Side-chain swaps in a nanobody against an LXG protein

The target was an LXG domain-containing protein from Oceanobacillus, with this sequence: MLKEHYLIEDYSTVLDTVENLFNSTMKAVNMAENAEFSTKNDVLAEMNHSLETLMSLNRKKIDREVDEQAWTYVGSKTYV

The starting nanobody, numbered sequentially rather than by an antibody scheme, was: EVQLVESGGGVVQPGRSLRLSCAASGFTVSDYGMHWVRQAPGKGLEWIGNIRKSGSINYNPSLKSLVTISRDDSTNTLYLQMNSLRAEDTAIYYCARFGLADPDDGTIIMYWGKGTLVTVSS

Here is the predicted structure of the unmutated complex.
């Protein structure tokens, strides 16, 4: 689910990016059906950008969790 | 209940224009990404374009000069304007809603209308 992998504040961007990926996939299917590949590189670039965006947003959540764990660890050491 | 009902299809001569409507109920169209997709006889789905929640509009590059997508929030309706119609534009035209299944659900879903048939013939 989205909440397991992304920050709530990023949901709008995640949804927009997944929507772009859906559109790019439809274009790719149409290329295959029509044997028309003149836009291949453009569609691949769109897909790559979408996946890189999603990877970056997932990394942002992981980094947030690491920062929170680091804070908890420091706090625990301070009081023990 | 989410419902999408396309209308405005029919038989039209080549070179003419046609505007399709998608009446939405059970949700507000401006809260979701709204799409137009078509399927020609014996072919797969072809994405036409979308209008985002933000209002930004994206088109399939091969159709960009022929179509215009718009949204009327006061009537909760999505539109597709098609110009200079050709025989290859004969298809069933679908509208679709993209987004979360419900606000608390992290599941992404696409709801589809029943479609409206456009036949371009002389």
């Amino acid at each position: 689910m989205l909440k397991e992998h992304y920050l709530i504040e990023d949901y709008s961007t995640v949804l927009d990016t997944v929507e772009n990926l859906f559109n790019s996939t439809m274009k790719a299917v149409n290329m295959a059906e029509n044997a028309e590949f003149s836009t291949k590189n453009d569609v691949l670039a769109e897909m790559n950008h979408s996946l890189e965006t999603l990877m970056s947003l997932n990394r942002k959540k992981i980094d947030r969790e690491v920062d929170e764990q680091a804070w908890t660890y420091v706090g625990s050491k301070t009081y023990v | 209940e989410v419902q999408l009902v396309e209308s405005g299809g029919g038989v039209v001569q080549p070179g003419r224009s046609l505007r399709l409507s998608c009446a939405a109920s059970g949700f507000t169209v401006s809260d979701y990404g709204m799409h137009w997709v078509r399927q020609a006889p014996g072919k797969g789905l072809e994405w036409i374009g979308n209008i985002r929640k933000s209002g930004s509009i994206n088109y399939n590059p091969s159709l960009k000069s022929l179509v215009t997508i718009s949204r009327d929030d006061s009537t909760n309706t999505l539109y597709l304007q098609m110009n200079s119609l050709r025989a290859e534009d004969t298809a069933i035209y679908y509208c679709a809603r993209f987004g979360l299944a419900d606000p608390d659900d992290g599941t992404i879903i696409m709801y589809w209308g029943k479609g409206t048939l456009v036949t371009v013939s002389s």

All structures were computed, and whether a swap strengthened, weakened or maintained binding was predicted, not measured.

The first candidate changed the binder's Val29 to Phe in CDR1 and Arg52 to Lys in CDR2. The modelled interface improved, and this became the incumbent, the design to beat. Position 29 had no lasting contact with the target in either form. Lys52 kept the positive charge, and with it arginine's salt bridges to the target's Asp16 and Glu19, as well as the hydrogen bonds to Asn20 and the Asp16 backbone, though it no longer packed against Asp16. Nearby, binder Trp47 settled against target Phe22, binder Asn50 took over its hydrogen bond to target Asn23, and framework contacts with the target's Asn30 and Glu33 fell away. Neither swap could be credited alone.

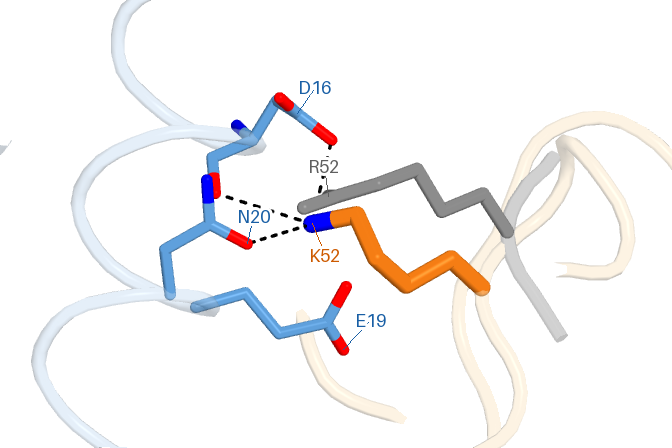
Binder Arg52 to Lys, with the old side chain in gray, the new one in orange, and the target's Asp16, Glu19 and Asn20 in blue. These views use one predicted model apiece and draw its polar contacts as dashes; only those that persist from model to model count as bonds in the text.

Next came Gly33 to Leu in CDR1, with Ile108 to Trp in CDR3. The pair was expected to reduce affinity sharply. Ile108 had rested on a hydrophobic patch formed by the target's Leu2, Leu15 and Val18, while Gly33 had only grazed target Glu19. After the swaps, the nanobody could not be placed reliably. Both added bulk, so crowding was a plausible cause, at either site.

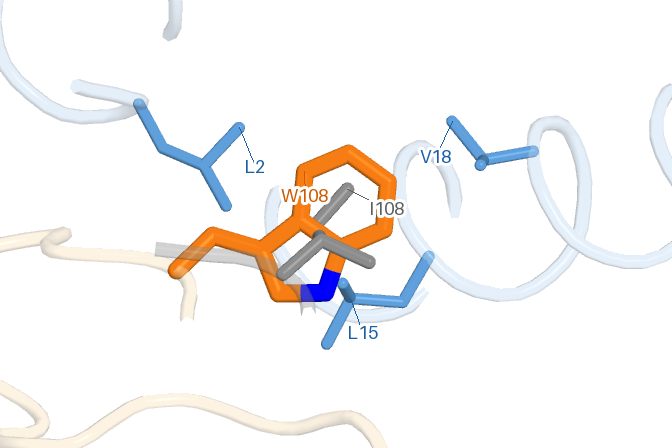
Binder Ile108 to Trp, beside the target's Leu2, Leu15 and Val18.

With Phe98 to Arg, a single swap in CDR3, the modelled interface deteriorated severely. The phenyl ring had lain against the target's Val18 and Glu19, and with arginine no dependable binding arrangement emerged. One might have hoped for a salt bridge to that glutamate, but the result suggested that this spot needed a nonpolar surface and could not easily house a charge.

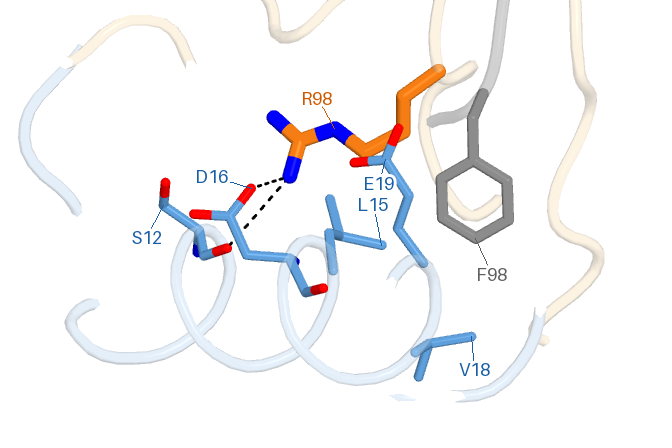
Binder Phe98 to Arg, with the target's Ser12, Leu15, Asp16, Val18 and Glu19.

Further along CDR3, Pro103 to Asn was expected to enhance affinity, and it was carried forward in a new incumbent. Neither residue held a contact with the target, so the effect appeared indirect. The binder's Phe98 now met target Phe22 and its Leu100 met target Tyr11, while its Met110 left Phe22 and its Lys52 lost the hydrogen bond to the target's Asp16 backbone. Proline restricts the backbone, and removing it may have let the loop settle differently against those aromatic rings.

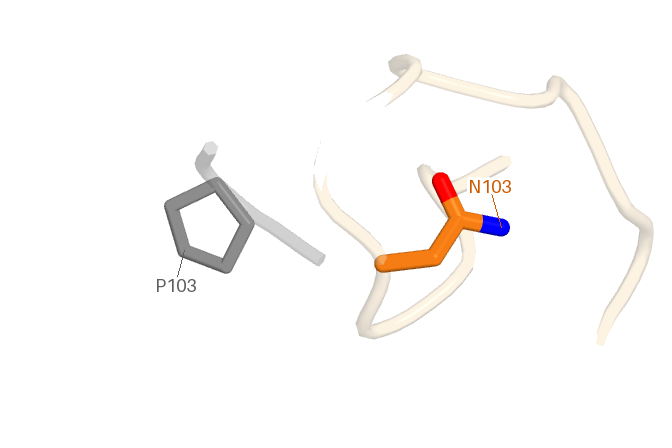
Binder Pro103 to Asn, with the old binder overlaid on the new pose and no target residue near enough to draw.

The following candidate combined Phe29 to Ile in CDR1 with Ala101 to Ser in CDR3, and the modelled interface deteriorated. Neither position engaged the target before or after, yet contacts shifted elsewhere. Binder Trp47 came off target Phe22, and binder Asn50 stopped packing against the target's Glu19 and Asn23. The framework leaned instead on the target's Lys27 and Asn30, apparently a poor exchange. This candidate alone could not say which swap was responsible.

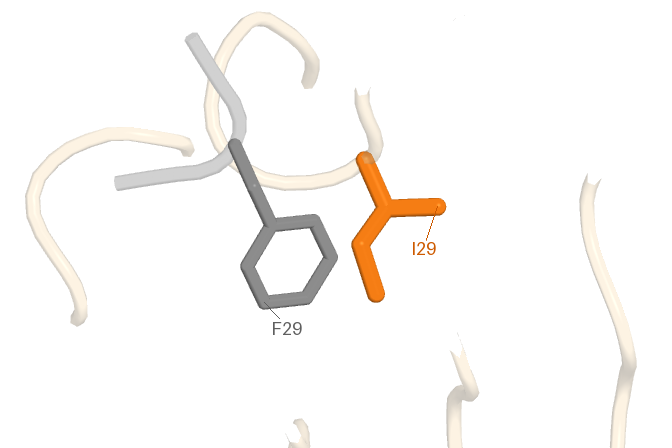
Binder Phe29 to Ile, with no target residue close enough to show.

Phe98 to Tyr and Gly99 to Tyr, neighbors in CDR3, were together expected to reduce affinity greatly. Tyr98 retained the packing against the target's Glu19 and Phe22 and added Leu15, whereas Tyr99 lost glycine's faint touch on Leu15. These contacts did not explain so large a loss. Burying a hydroxyl at 98 or losing glycine's flexibility at 99 might have contributed.

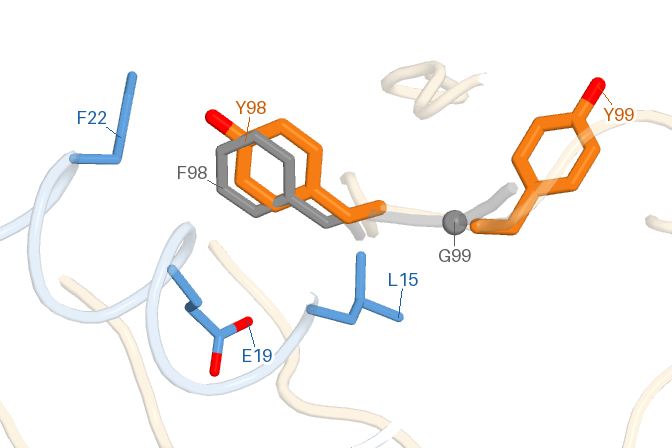
Binder Phe98 to Tyr and Gly99 to Tyr, near the target's Leu15, Glu19 and Phe22.

Asp105 to Thr, also in CDR3, left predicted affinity essentially unchanged. Aspartate had merely brushed the target's Leu2 and Tyr11. Threonine packed against target Met1 and made backbone-to-backbone hydrogen bonds with Leu2 and Lys3, and the backbone of binder Asp104 bonded to target Tyr11. Additional contacts did not automatically make a better design, and the incumbent stayed.

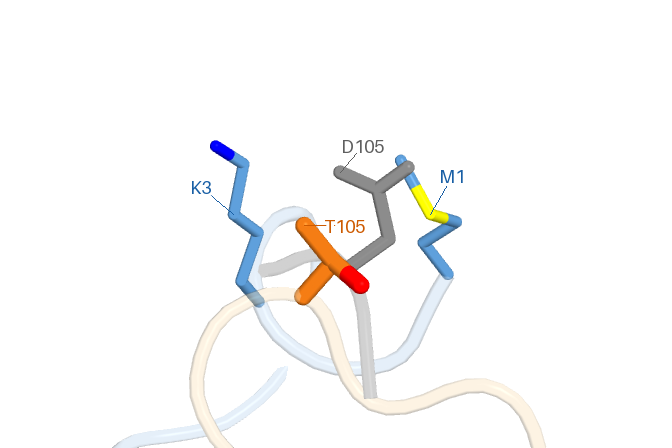
Binder Asp105 to Thr, alongside the target's Met1 and Lys3.

When Ser56 to Thr in CDR2 was paired with Asn103 to Ser in CDR3, the modelled interface held about level. Neither site made a persistent contact with the target in either version, which probably explained why these modest polar exchanges were tolerated. Neither was kept.

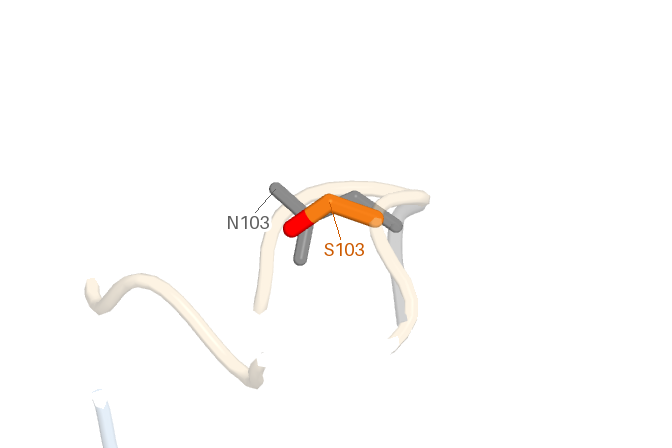
Binder Asn103 to Ser, with no target residue within drawing range.

Phe29 to Ile was then tried alone, and it was expected to reduce affinity. Position 29 still had no stable target contact, but the earlier shift returned: the binder's Trp47 and Asn50 lost packing around the target's Glu19, Phe22 and Asn23, while the framework gained it at target Lys27 and Asn30. The swap at 101 had therefore not been needed for that shift. A reasonable inference was that phenylalanine supported the nanobody's own loop structure better than the smaller, branched isoleucine did.

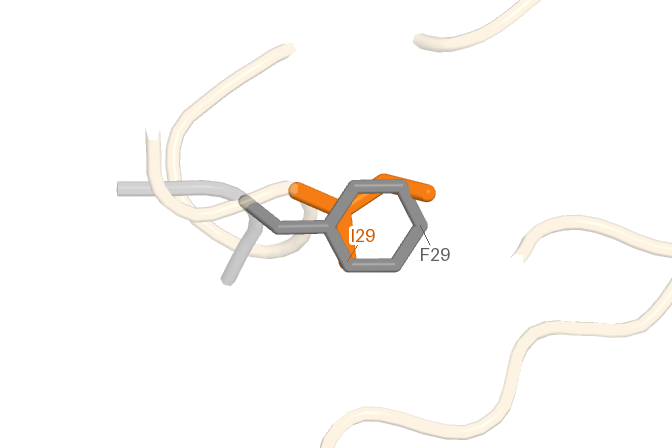
Binder Phe29 to Ile, with the old binder superimposed on the new pose and no target residue close enough to appear.

With Gly99 to Trp in CDR3, the modelled interface deteriorated. For all its size, tryptophan only skimmed target Leu15, just as glycine had. Binder Asp105 gained a salt bridge to target Lys3 and binder Met110 returned to target Phe22, but binder Asn50 lost its hydrogen bond to target Glu19. As with tyrosine here, a large ring found no real purchase, and it may have disturbed the loop.

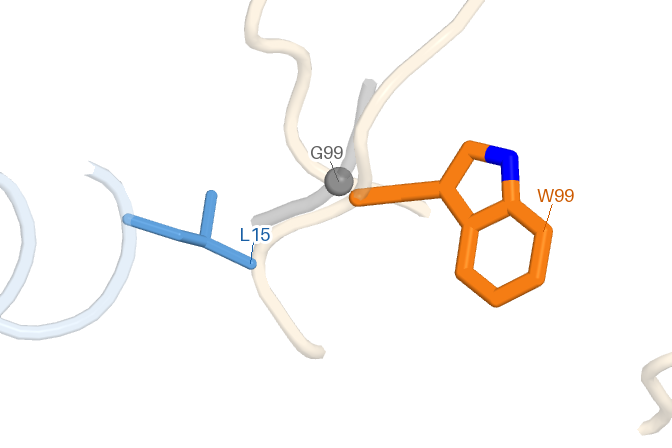
Binder Gly99 to Trp, next to the target's Leu15.

Another CDR3 swap, Thr107 to Leu, was expected to leave affinity about where it was. A glancing contact with target Met1 became proper packing, as suited a more hydrophobic side chain, and binder Asp105 formed a salt bridge with target Lys3. Once again, extra contact at the very start of the target chain seemed to be worth little, and the incumbent remained.

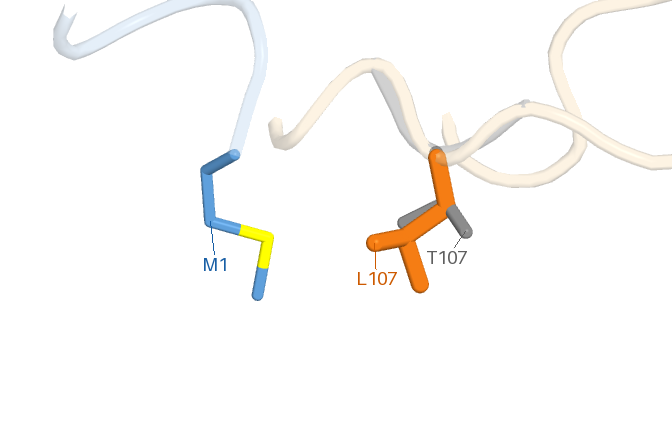
Binder Thr107 to Leu, with the target's Met1.

In CDR2, Asn50 to Gly came with Lys52 to Asn, and the modelled interface deteriorated. Asn50 had packed against and hydrogen-bonded to the target's Glu19 and Asn23. Lys52 had formed salt bridges with the target's Asp16 and Glu19 and a hydrogen bond with Asn20. Neither replacement maintained any of this, presumably for lack of reach. Binder Lys53 picked up a salt bridge to target Asp16, but that evidently did not compensate.

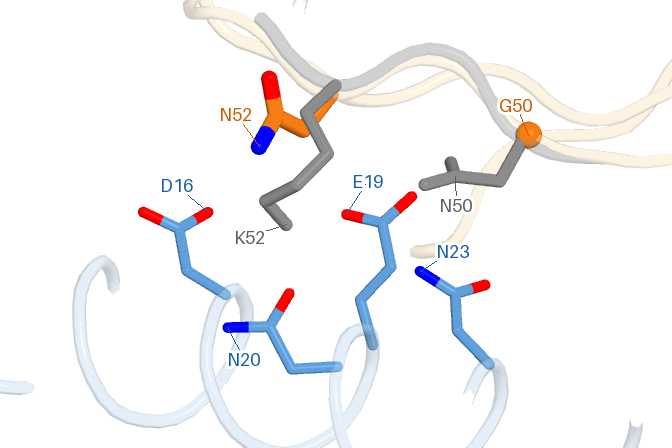
Binder Asn50 to Gly and Lys52 to Asn, facing the target's Asp16, Glu19, Asn20 and Asn23.

Asn58 to Asp, in the same loop, was expected to enhance affinity, and this candidate became the incumbent. Asparagine had lain against the target's Asn23 and Lys27, with a hydrogen bond to the lysine. Aspartate, nearly identical in shape but negatively charged, preserved the packing, formed a salt bridge with Lys27 and hydrogen-bonded to Asn23. Matching the lysine's charge was the likely benefit. There were trades as well: binder Lys53 replaced Lys52 as the partner of target Asp16, and target Glu19 lost its salt bridge to binder Lys52 and its hydrogen bond to binder Asn50.

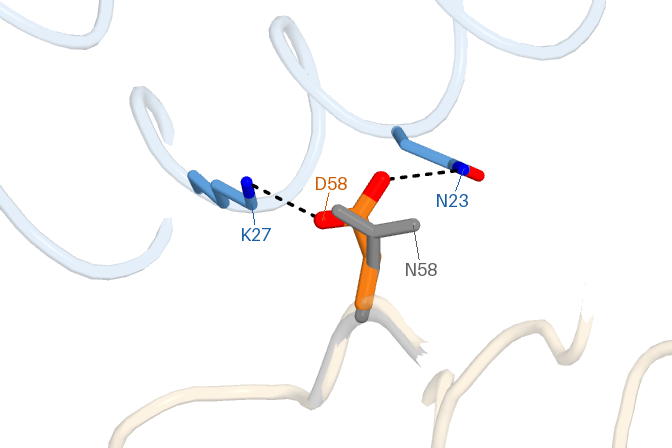
Binder Asn58 to Asp, beside the target's Asn23 and Lys27.

On that background, Asn50 to Thr in CDR2 and Phe98 to His in CDR3 made the modelled interface deteriorate. Threonine reproduced asparagine's contacts with the target's Glu19 and Asn23. Histidine, however, touched only target Phe22, where phenylalanine had by now spanned Leu15, Glu19 and Phe22. Binder His35 also let go of target Glu19, and binder Tyr32 of target Leu15, although the binder's Trp47, Leu100 and Met110 gained packing. The pattern pointed toward the smaller, more polar ring at 98, without isolating it.

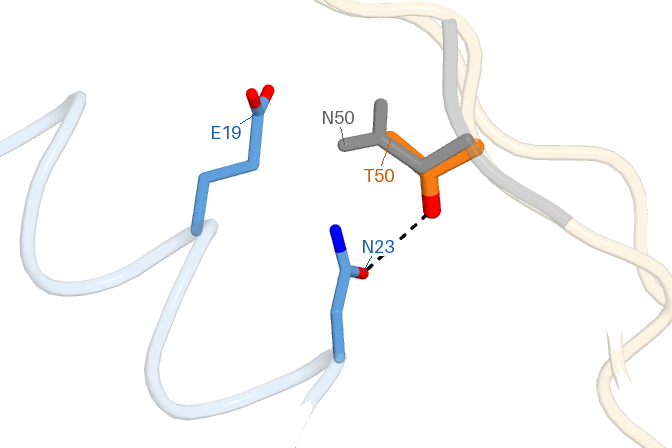
Binder Asn50 to Thr, with the target's Glu19 and Asn23.

The next candidate carried Lys52 to Leu in CDR2 and Phe98 to Val in CDR3, and was expected to reduce affinity drastically. No trustworthy placement was found, so only the old contacts offered clues. A leucine side chain could not supply lysine's hydrogen bond to target Asn20, and valine was probably too short to cover the target's Leu15, Glu19 and Phe22. Either loss could have mattered.

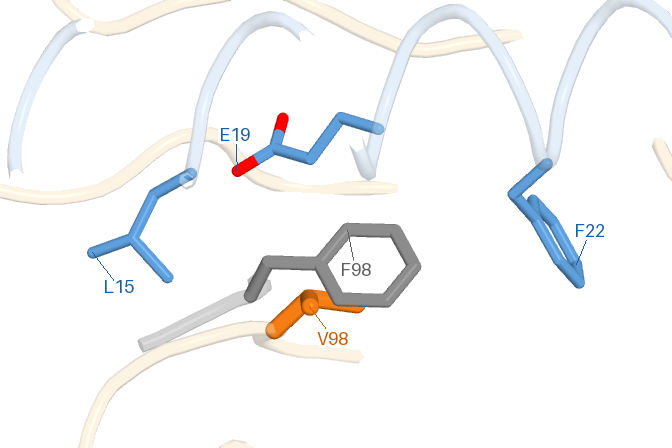
Binder Phe98 to Val, near the target's Leu15, Glu19 and Phe22.

After Phe98 to Ile and Leu100 to Lys, both in CDR3, the modelled interface deteriorated greatly. Ile98 held on to target Phe22 but not Leu15 or Glu19. Lys100 gave up leucine's packing against target Tyr11 and hardly reached Leu15, which binder Tyr32 also left. New contacts from binder Lys53 to target Ser12 and from binder Met110 to target Phe22 did not make up the difference. Together, the swaps seemed to strip hydrophobic cover from the helix while placing a charge beside it.

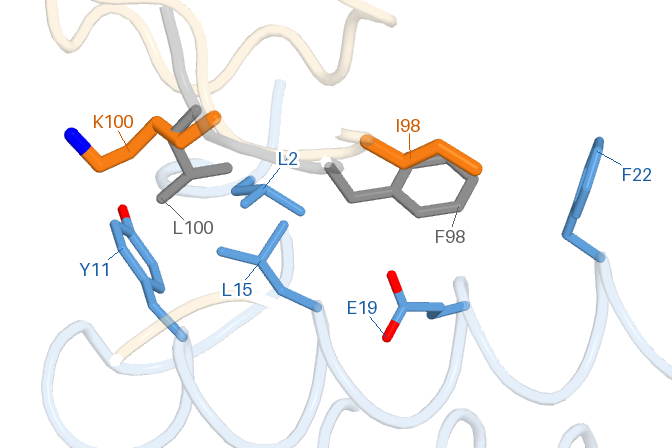
Binder Phe98 to Ile and Leu100 to Lys, among the target's Leu2, Tyr11, Leu15, Glu19 and Phe22.

Gly33 to Leu in CDR1, this time with Gly106 to Arg in CDR3, was expected to reduce affinity steeply. Gly33 had sat just within reach of target Glu19, and Gly106 had shared a backbone hydrogen bond with target Leu2. The new complex could not be modelled with confidence. Glycine fits tight spaces and unusual turns, and either site may have depended on that. Leu33 appeared in both this and an earlier severe loss, which made it a suspect, though it was never tested alone.

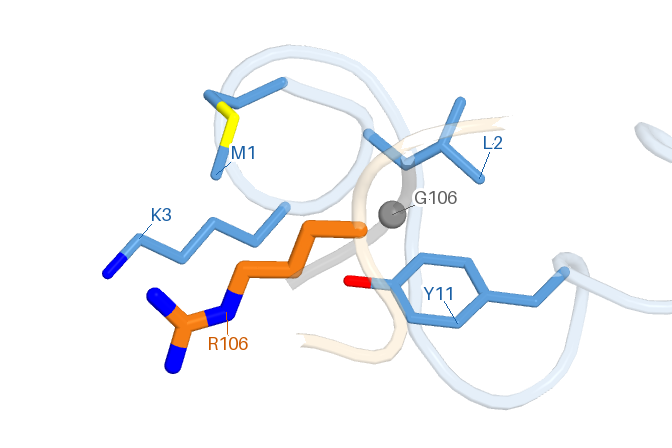
Binder Gly106 to Arg, with the target's Met1, Leu2, Lys3 and Tyr11.

The best design overall thus carried Val29 to Phe, Arg52 to Lys, Asn58 to Asp and Pro103 to Asn. Its interface was modelled with confidence and was predicted to be far better than the starting one. Its sequence was: EVQLVESGGGVVQPGRSLRLSCAASGFTFSDYGMHWVRQAPGKGLEWIGNIKKSGSIDYNPSLKSLVTISRDDSTNTLYLQMNSLRAEDTAIYYCARFGLADNDDGTIIMYWGKGTLVTVSS

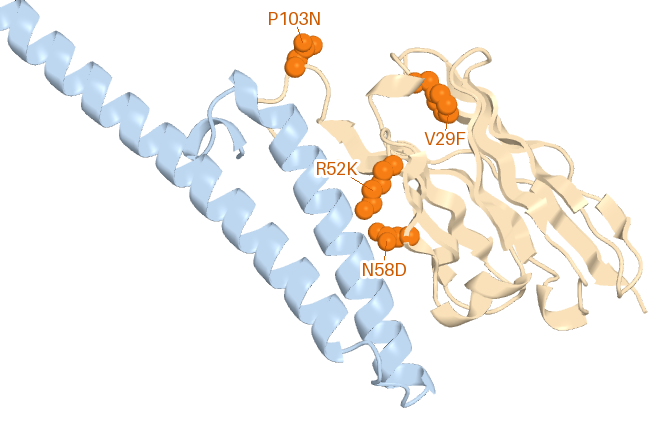
The whole final complex, with the target in pale blue, the binder in pale orange and the side chains that differ from the start as orange spheres.

So what did this target want from a binder? The predictions favored, first, nonpolar cover along its helix. The binder's Phe98 lay across the target's Leu15, Glu19 and Phe22, and every candidate that replaced it fared worse, although only arginine was tried alone. Around it, binder Ile108 covered the target's Leu2, Leu15 and Val18, binder Leu100 met target Tyr11, binder Tyr32 met target Leu15, and framework Trp47 rested on the target's Phe22, Asn23 and Met26.

They also favored polar partners of suitable length and charge. On the binder, that meant Asp58 for target Lys27, Lys53 for target Asp16, Lys52 for target Asn20, His35 for target Glu19 and Asn50 for target Asn23. Framework Asn60 and Ser62 added hydrogen bonds around the target's Asn30 and Asn34, while the binder's Asp105 and Gly106 paired with the target backbone near its first residues. Away from the contact surface, Phe was preferred to Ile at binder position 29, and a small polar residue to Pro at 103.

The predictions argued against candidates that put bulky side chains on the binder's glycines at 33, 99 and 106, enlarged Ile108, shortened positions 50 and 52 together, or brought positive charge to 98 or 100, with the caution that much of this evidence came from paired swaps. Adding contacts around the target's Met1 brought no clear predicted gain.